# Mutating a minibinder along a strand edge of RNA polymerase subunit 8B-like

An exposed β-strand edge poses two chemical problems at once. Its backbone amides and carbonyls need hydrogen-bond partners, and any strand that supplies them must also fit its side chains into the surfaces on either side. On this target, the DNA-directed RNA polymerases II, IV and V subunit 8B-like protein from Pentapetalae, those surfaces mix aliphatic, aromatic and charged groups.

Target sequence: MVKFHFDDIIEVQDVNVEGKKYDKVSRVDAKSEDGEIYMQLDVNSELYPMHPKEKYRMVLSETLNLDGTAVTSHSEAKQKSLADKFEYVMHGLLYKISEEKAKAGVKVVVYISFGGLQLMVRGAPIKMHRYKVDQRLFLLLRKI

Starting minibinder, 89 residues: MSKKLKASLEQLSYNTFFVETPKEFLNEFINIGVKYGWDFVVAIDPKNPGQVYIIFKRPKGISEETREKFLKDLKKEYEKAKKEVEKQQ

Structure prediction before any mutation:
Amino acid sequence: MVKFHFDDIIEVQDVNVEGKKYDKVSRVDAKSEDGEIYMQLDVNSELYPMHPKEKYRMVLSETLNLDGTAVTSHSEAKQKSLADKFEYVMHGLLYKISEEKAKAGVKVVVYISFGGLQLMVRGAPIKMHRYKVDQRLFLLLRKI
Amino acid sequence: MSKKLKASLEQLSYNTFFVETPKEFLNEFINIGVKYGWDFVVAIDPKNPGQVYIIFKRPKGISEETREKFLKDLKKEYEKAKKEVEKQQ
């Protein structure tokens, strides 16, 4: 089985939209369905508008291969990939991991940049152990 | 009411490029971004699912030499997509 850094349904809580064509960005606050993982995500809202109460499948993965294997560039250009199953894909860099102390224990916070569009994910350490600084990651979204 | 596909390549800034392409070329463009370490955003047009949009952005630390190699490969792939679209016109 392929293991992703994240694969769950998220529900949009709030959306703040700014900018103009090609610069139009929505800052989206969302939670996993069980409420245990919080995220704040920038998306290009001209290309992919998101609205409160909508649900999406969100995947964070180091690879686009359906079977989890690494593939060389161009050797499988017409082969289906994970990207083919989603509506919106971003590729970027995990650049920071921090910890927050809270009453119920420690939370891990990761920060990923997709060409200046930010993703912040916060959760309990047991849910966050796959994230490492300098990982290049794909974010994939599909509306449910 | 024919399904219209298009191919385009536009430089939005020195380090940012916009691509429109038929979906069949999506993974080829993605592979170019990955090969040269570029950031990118992909969206499928919900009203024309055969059509995709890609924004490529150069991260800090990518050399000018690598930028030029990226652009060379990007332009080659764009020309393939453009030729395919013209055959369908």

Every structure and binding outcome here came from computation, and none was measured.

In the starting model, the binder's third strand paired with the target edge through backbone hydrogen bonds from F40, V42 and I44 to target H91, V89 and E87, respectively. The binder's first helix lay alongside, presenting N27, I30 and V34. Each new design was made by mutating the best binder so far, called the working design, and was compared with it.

## D39H

Following D39H, the target was predicted to be bound less well than by the starting design. Binder D39, on the pairing strand, had formed a salt bridge with target R136. Histidine kept the contacts with target F114 and G115 but lost that bridge, and the backbone of binder W38 lost its hydrogen bonds to target H91 and R136. The negative charge probably helped secure this end of the strand, and D39 was retained.

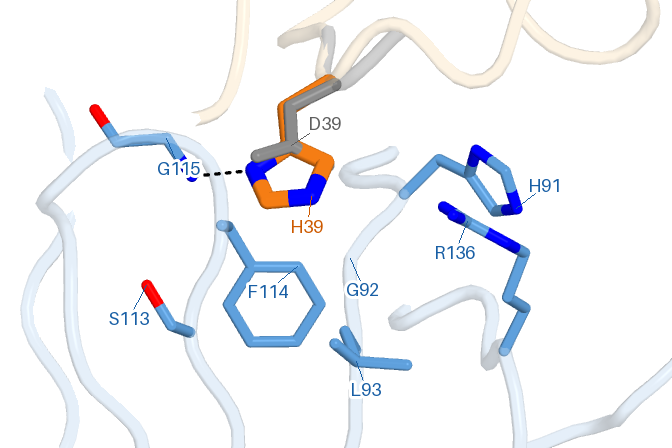
D39H near target F114, G115 and R136, with the old side chain in gray, the new one in orange and target residues in blue. Only one of the repeated predictions is pictured each time, with dashes for its possible hydrogen bonds; the description keeps to bonds found in a majority of the models.

## F40N

In the modelled complex, F40N was a strongly affinity-reducing change. Binder F40 had rested against target H91 and F138, and with asparagine the binder could no longer be placed reliably. Asparagine can make the same backbone hydrogen bonds, so the likely cause was the loss of nonpolar surface. The mutation was dropped.

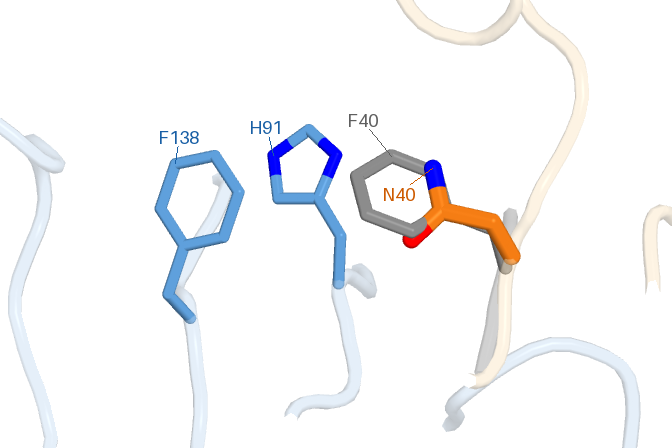
F40N beside target H91 and F138.

## V34D, F40S and I44H

Checked in silico, V34D, F40S and I44H together looked like a large downgrade. Binder V34 and F40 had both touched target F138, while I44 lay against target E87. No dependable complex emerged. Polar groups around the F138 ring were a plausible cause, although the three mutations could not be separated. None was kept.

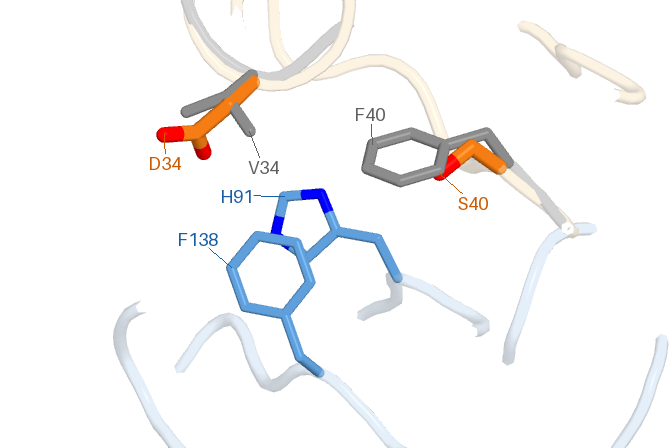
F40S and V34D with target H91 and F138.

## I30M

I30M weakened predicted binding and was set aside. On the binder helix, methionine preserved the contact with target L64 and reached target A83 as well. However, hydrogen bonds from binder N27 to target D84 and from the binder W38 backbone to target R136 disappeared. The longer side chain may have shifted the binder enough to cost more than it added.

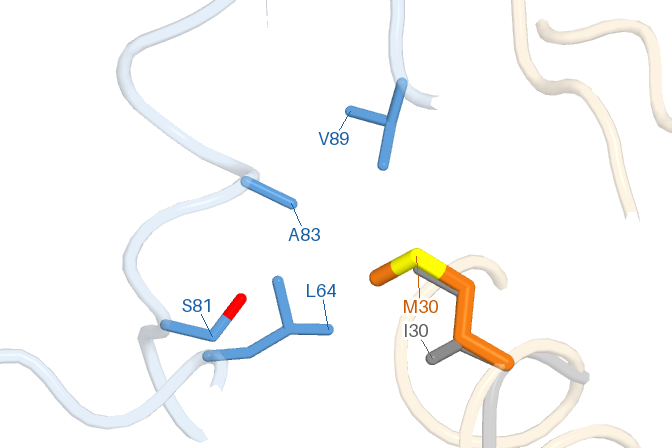
I30M among target L64, S81, A83 and V89.

## N27R, E28M and V42S

With N27R, E28M and V42S, the target was expected to be bound far less well than by the working design. Binder N27 had hydrogen-bonded to target S81 and D84, E28 had only grazed target A77 and K78, and V42 had leaned on target V89. The mutant's position on the target was uncertain. Disrupting either the polar bonds or the nonpolar strand contact could have been responsible, and the starting sequence stayed in place.

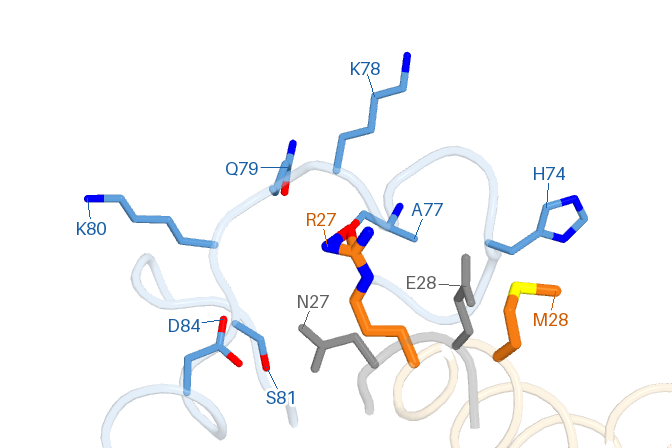
N27R and E28M near target A77, K78, S81 and D84.

## W38F

W38F was computed to be an affinity-enhancing change. This binder loop residue, just before the pairing strand, met the target through its backbone. With phenylalanine it kept the hydrogen bond to target H91 and lost the one to R136. Elsewhere, binder K23 gained a bond to the backbone of target D84, and binder D39 lost touch with target F114. These mixed changes did not clearly explain the gain. The W38F variant became the working design.

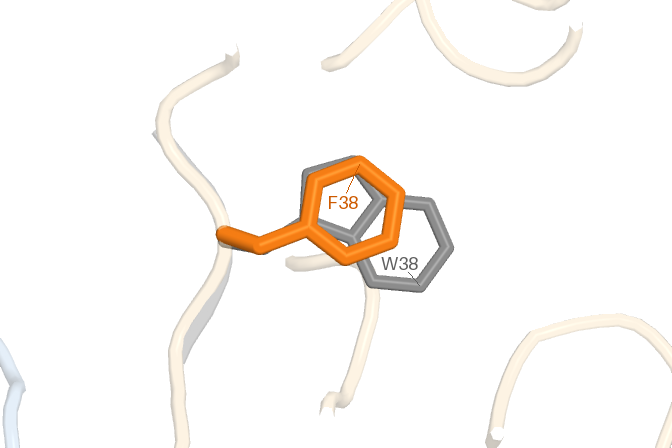
W38F, with no target residue close enough to be drawn.

## N27S, I44Y and K57F

In silico, the combination of N27S, I44Y and K57F looked like a downgrade. Binder Y44 added contacts with target A83, D84 and F86. Against that, S27 lost the asparagine's hydrogen bonds to target Q79, S81 and D84, and F57 could not replace the lysine's bond to the target G115 backbone. Binder K23 and V34 also lost contacts. The tyrosine's wider reach apparently did not compensate, and the set was discarded.

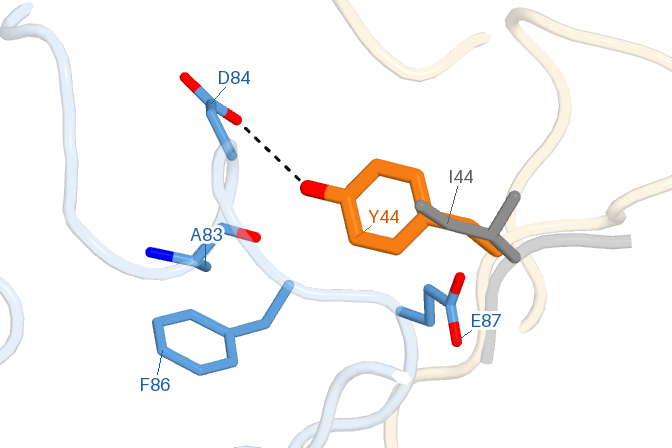
I44Y beside target A83, D84, F86 and E87.

## A43E

A43E greatly weakened modelled binding. The methyl group of binder A43, on the pairing strand, had nestled against target L47 and Y88, whereas glutamate gave no trustworthy arrangement of the two chains. This spot seemed too tight or too nonpolar for a long, charged side chain, and alanine stayed.

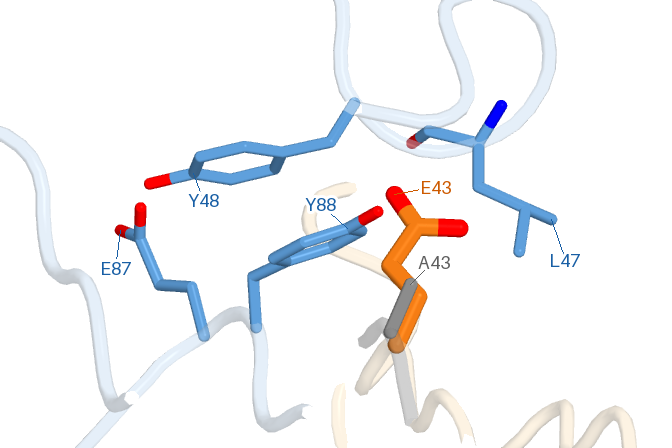
A43E with target L47, Y48, E87 and Y88.

## E28K, F40I and K57R

After E28K, F40I and K57R, the target was predicted to be bound much more weakly. Binder R57 preserved the lysine's contacts with target G115, and position 28 had little contact to lose. I40 still paired with target H91 but no longer reached target F138, and binder F38 lost its backbone bond to H91. Position 40 was therefore a suspect, though not isolated. New contacts from binder K23 and V34 did not rescue the design, which was dropped.

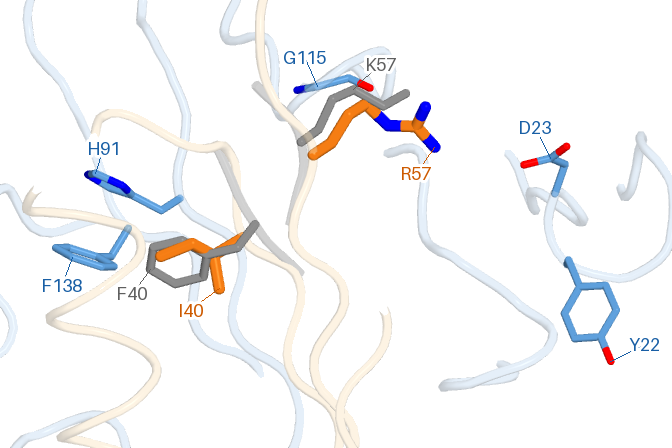
F40I and K57R with target H91, G115 and F138.

## D39F, A43R and I44V

For the modelled complex, D39F with A43R and I44V was a sharply affinity-reducing change. Binder F39 lay against target G92, F114 and G115 but gave up the salt bridge to R136 and the hydrogen bond to G115. Binder R43 reached target Y48 and the L47 backbone, while binder Y53 lost its contact with L47. V44 behaved much like isoleucine. The missing carboxylate and crowding at position 43 may both have contributed, and the working design stood.

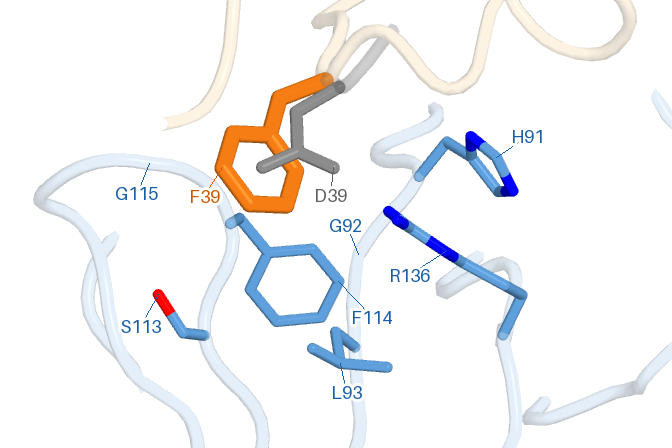
D39F among target G92, F114, G115 and R136.

## Q89N

Checked computationally, Q89N looked like a wash. The binder's last residue made no lasting contact with the target in either form. The backbone of binder F38 regained a hydrogen bond to target R136 without evident benefit, and glutamine was retained.

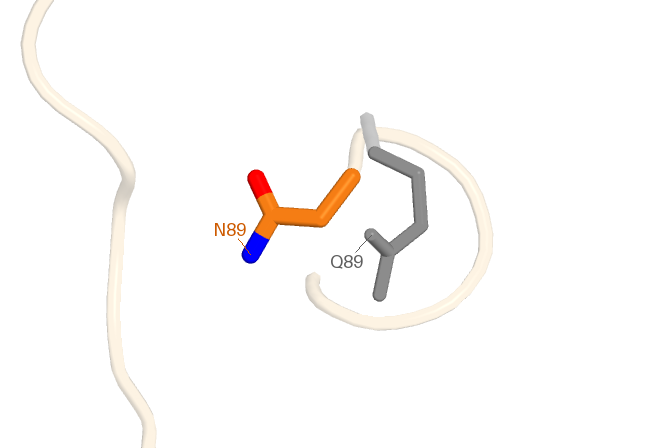
Q89N, with no target residue near enough to appear.

## G37S, F40L and V42L

G37S, F40L and V42L together greatly strengthened predicted binding. Binder L40 gave up the phenylalanine's contact with target F138 but lay along target V89, M90 and H91, while binder I30 now reached F138. L42 stayed against target V89, and both leucines kept their backbone pairing. In the loop, S37 only brushed target R136, as glycine had. Binder D39 regained target F114, and the F38 backbone switched its bond from target H91 to R136.

The leucines may have let strand and helix settle together more closely on the target, but no single mutation could take the credit. All three joined W38F in the working design.

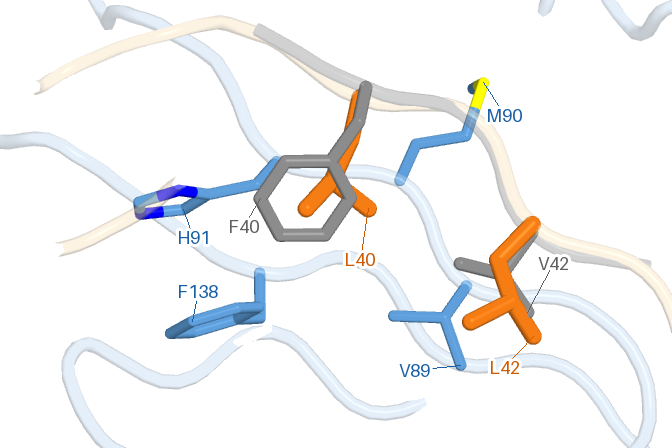
F40L and V42L with target V89, M90, H91 and F138.

## L42V

Following the reversion L42V, the target was expected to be bound less well. Valine kept the backbone pairing and side-chain contact with target V89, yet binder I30 lost target F138. This isolated a contribution from L42, which was retained. Its benefit seemed partly indirect, perhaps through positioning the neighbouring helix.

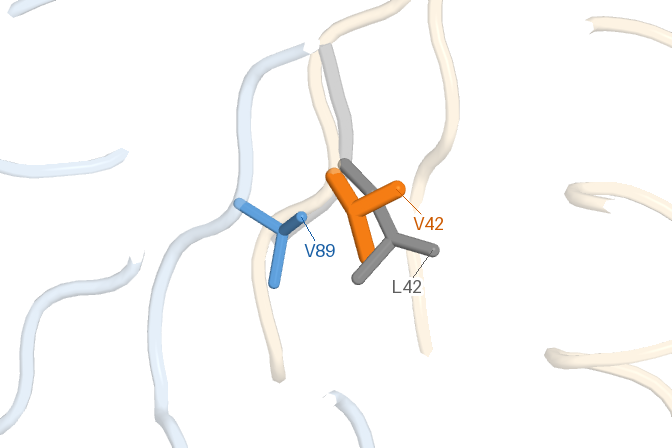
L42V beside target V89.

## E24D, I30V and L42K

The E24D, I30V and L42K variant was predicted to reduce affinity severely, and it had no convincing bound arrangement. Binder E24 had scarcely met target K78, but I30 had touched target L64 and F138, and L42 had covered target V89. Shortening one nonpolar side chain and putting a charge in place of another probably broke up this cluster. The mutations were not kept.

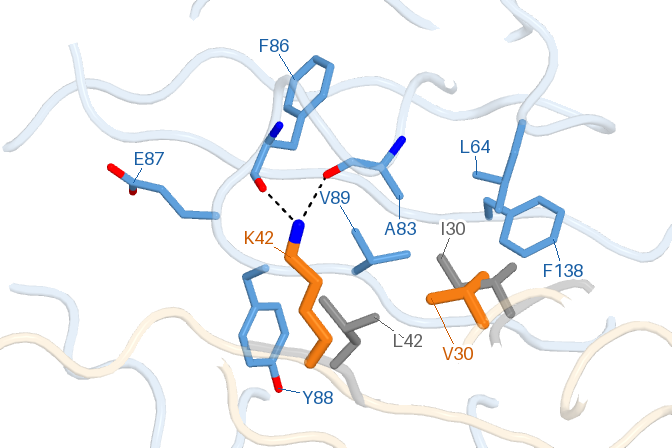
L42K and I30V near target L64, V89 and F138.

## F38Y

In silico, F38Y looked like neither an upgrade nor a downgrade. Binder residue 38 kept its backbone hydrogen bond to target R136, and the added hydroxyl found no target partner. Phenylalanine stayed in the working design.

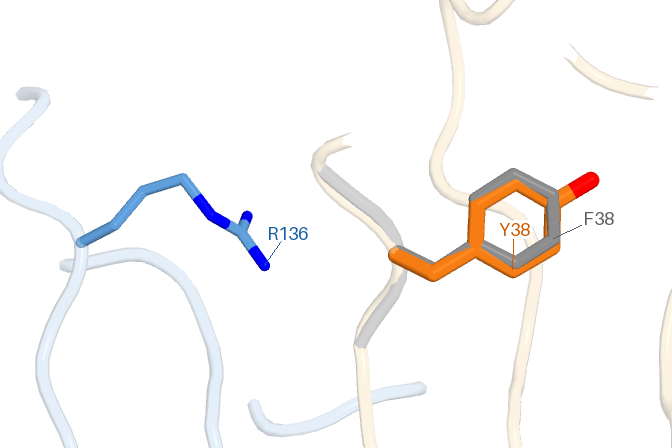
F38Y near target R136.

## N27H

N27H weakened computed binding. On the binder helix, histidine still hydrogen-bonded to target S81 and D84 and also pressed against S81, but the bond to the target Q79 backbone was gone. The compact amide of asparagine appeared to fit this group of polar partners better than a ring did, and N27 remained.

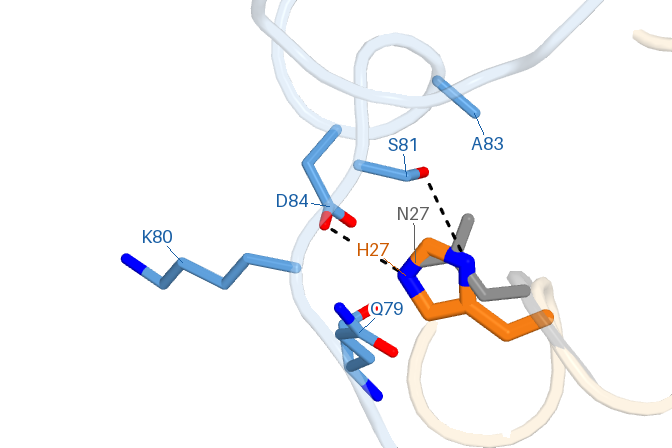
N27H with target Q79, S81 and D84.

## S37W, L40I and A43V

With S37W, L40I and A43V, the target was predicted to be held far more weakly. Binder W37 settled against target R136, V43 added target Y48, and L26 picked up target D84. I40, however, lost target V89 and M90, keeping only H91. Isoleucine branches close to the backbone and may have fitted poorly here, as in the earlier F40I design, though extra bulk at 37 or 43 could also have hurt. The set was dropped.

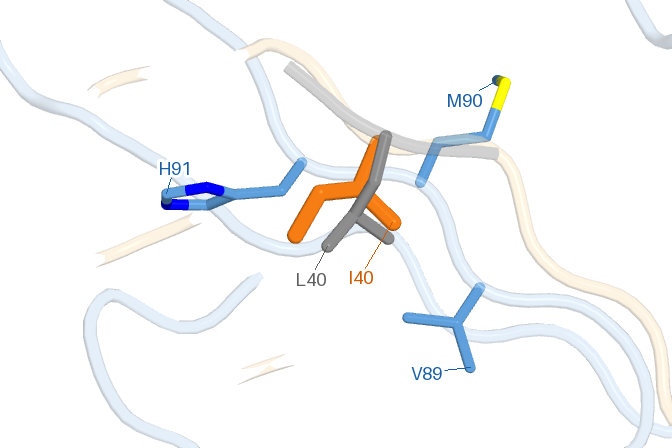
L40I along target V89, M90 and H91.

## V34F

In the predicted complex, V34F was a strongly affinity-reducing change. Valine on the binder helix had touched target F138, whereas phenylalanine met target H91 instead. New contacts from binder L26 to target D84 and from binder E28 to target A77 suggested that the large ring had displaced the helix. Valine was kept.

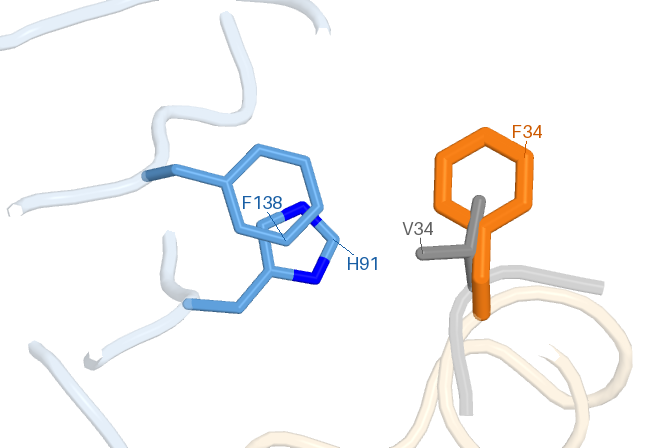
V34F with target H91 and F138.

## E24N, N27F and I44E

Checked in silico, E24N, N27F and I44E looked like a major downgrade. Binder F27 touched target S81 but lacked the hydrogen bonds to target Q79, S81 and D84. Binder E44 kept its backbone pairing with target E87 but lost the side-chain contact, possibly through repulsion between the glutamates. Position 24 lost only a marginal contact with target K78. The changes at 27 and 44 were the likelier causes, and none of the three was carried forward.

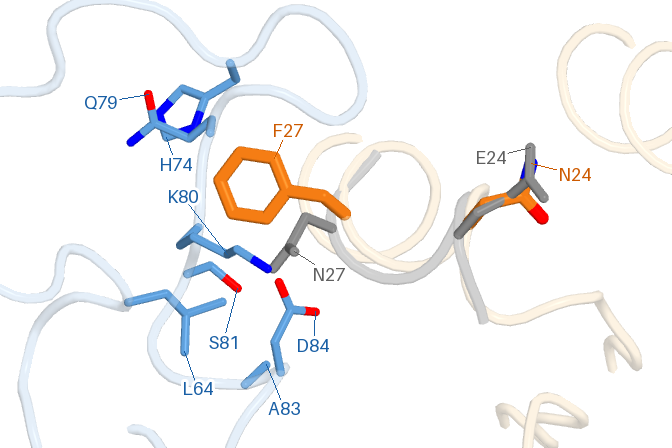
N27F and E24N near target Q79, S81 and D84.

## The final design and what the target favored

The best design overall carried G37S, W38F, F40L and V42L. It was predicted to bind far better than the starting design, and its interface was modelled with confidence.

Final sequence: MSKKLKASLEQLSYNTFFVETPKEFLNEFINIGVKYSFDLVLAIDPKNPGQVYIIFKRPKGISEETREKFLKDLKKEYEKAKKEVEKQQ

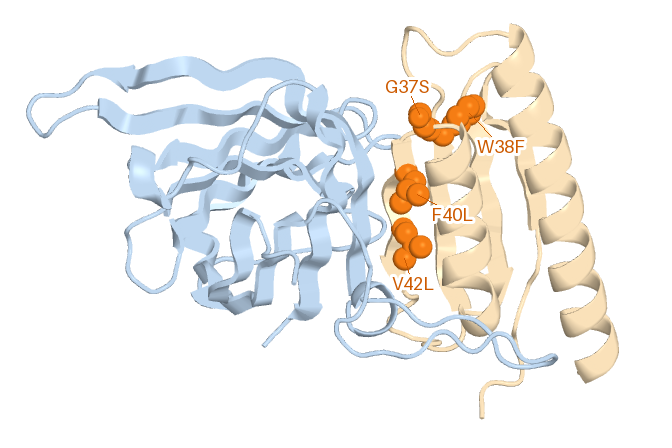
The whole final complex, with the target in pale blue, the binder in pale orange and side chains that differ from the start as orange spheres.

The predictions favored a binder strand paired with target E87, V89 and H91 and lined with well-fitting nonpolar side chains. Leucine did better than valine at binder position 42, and leucine at 40 belonged to the best combination, though it was never tested alone. A small alanine at 43 suited target L47 and Y88, with binder V41, I44 and Y53 covering the nearby surface. On the helix, the medium-sized I30 and V34 were favored against the patch formed by target L64 and F138.

Around that core, the models favored specific polar partners: binder D39 for target R136, and binder N27 for target Q79, S81 and D84. Binder K57 supplied a further hydrogen bond to the target G115 backbone. At binder position 38, phenylalanine did better than tryptophan, and tyrosine did about as well as phenylalanine.

The predictions argued against a polar residue at binder position 40, a long charged one at 43, a large ring at 34, methionine at 30, and loss of the carboxylate at 39 or the amide at 27. Isoleucine at 40 and polar residues at 42 also fared badly, but only in combinations. Several designs gained contacts while losing predicted affinity, suggesting that shape and chemical match mattered more here than touching more of the target.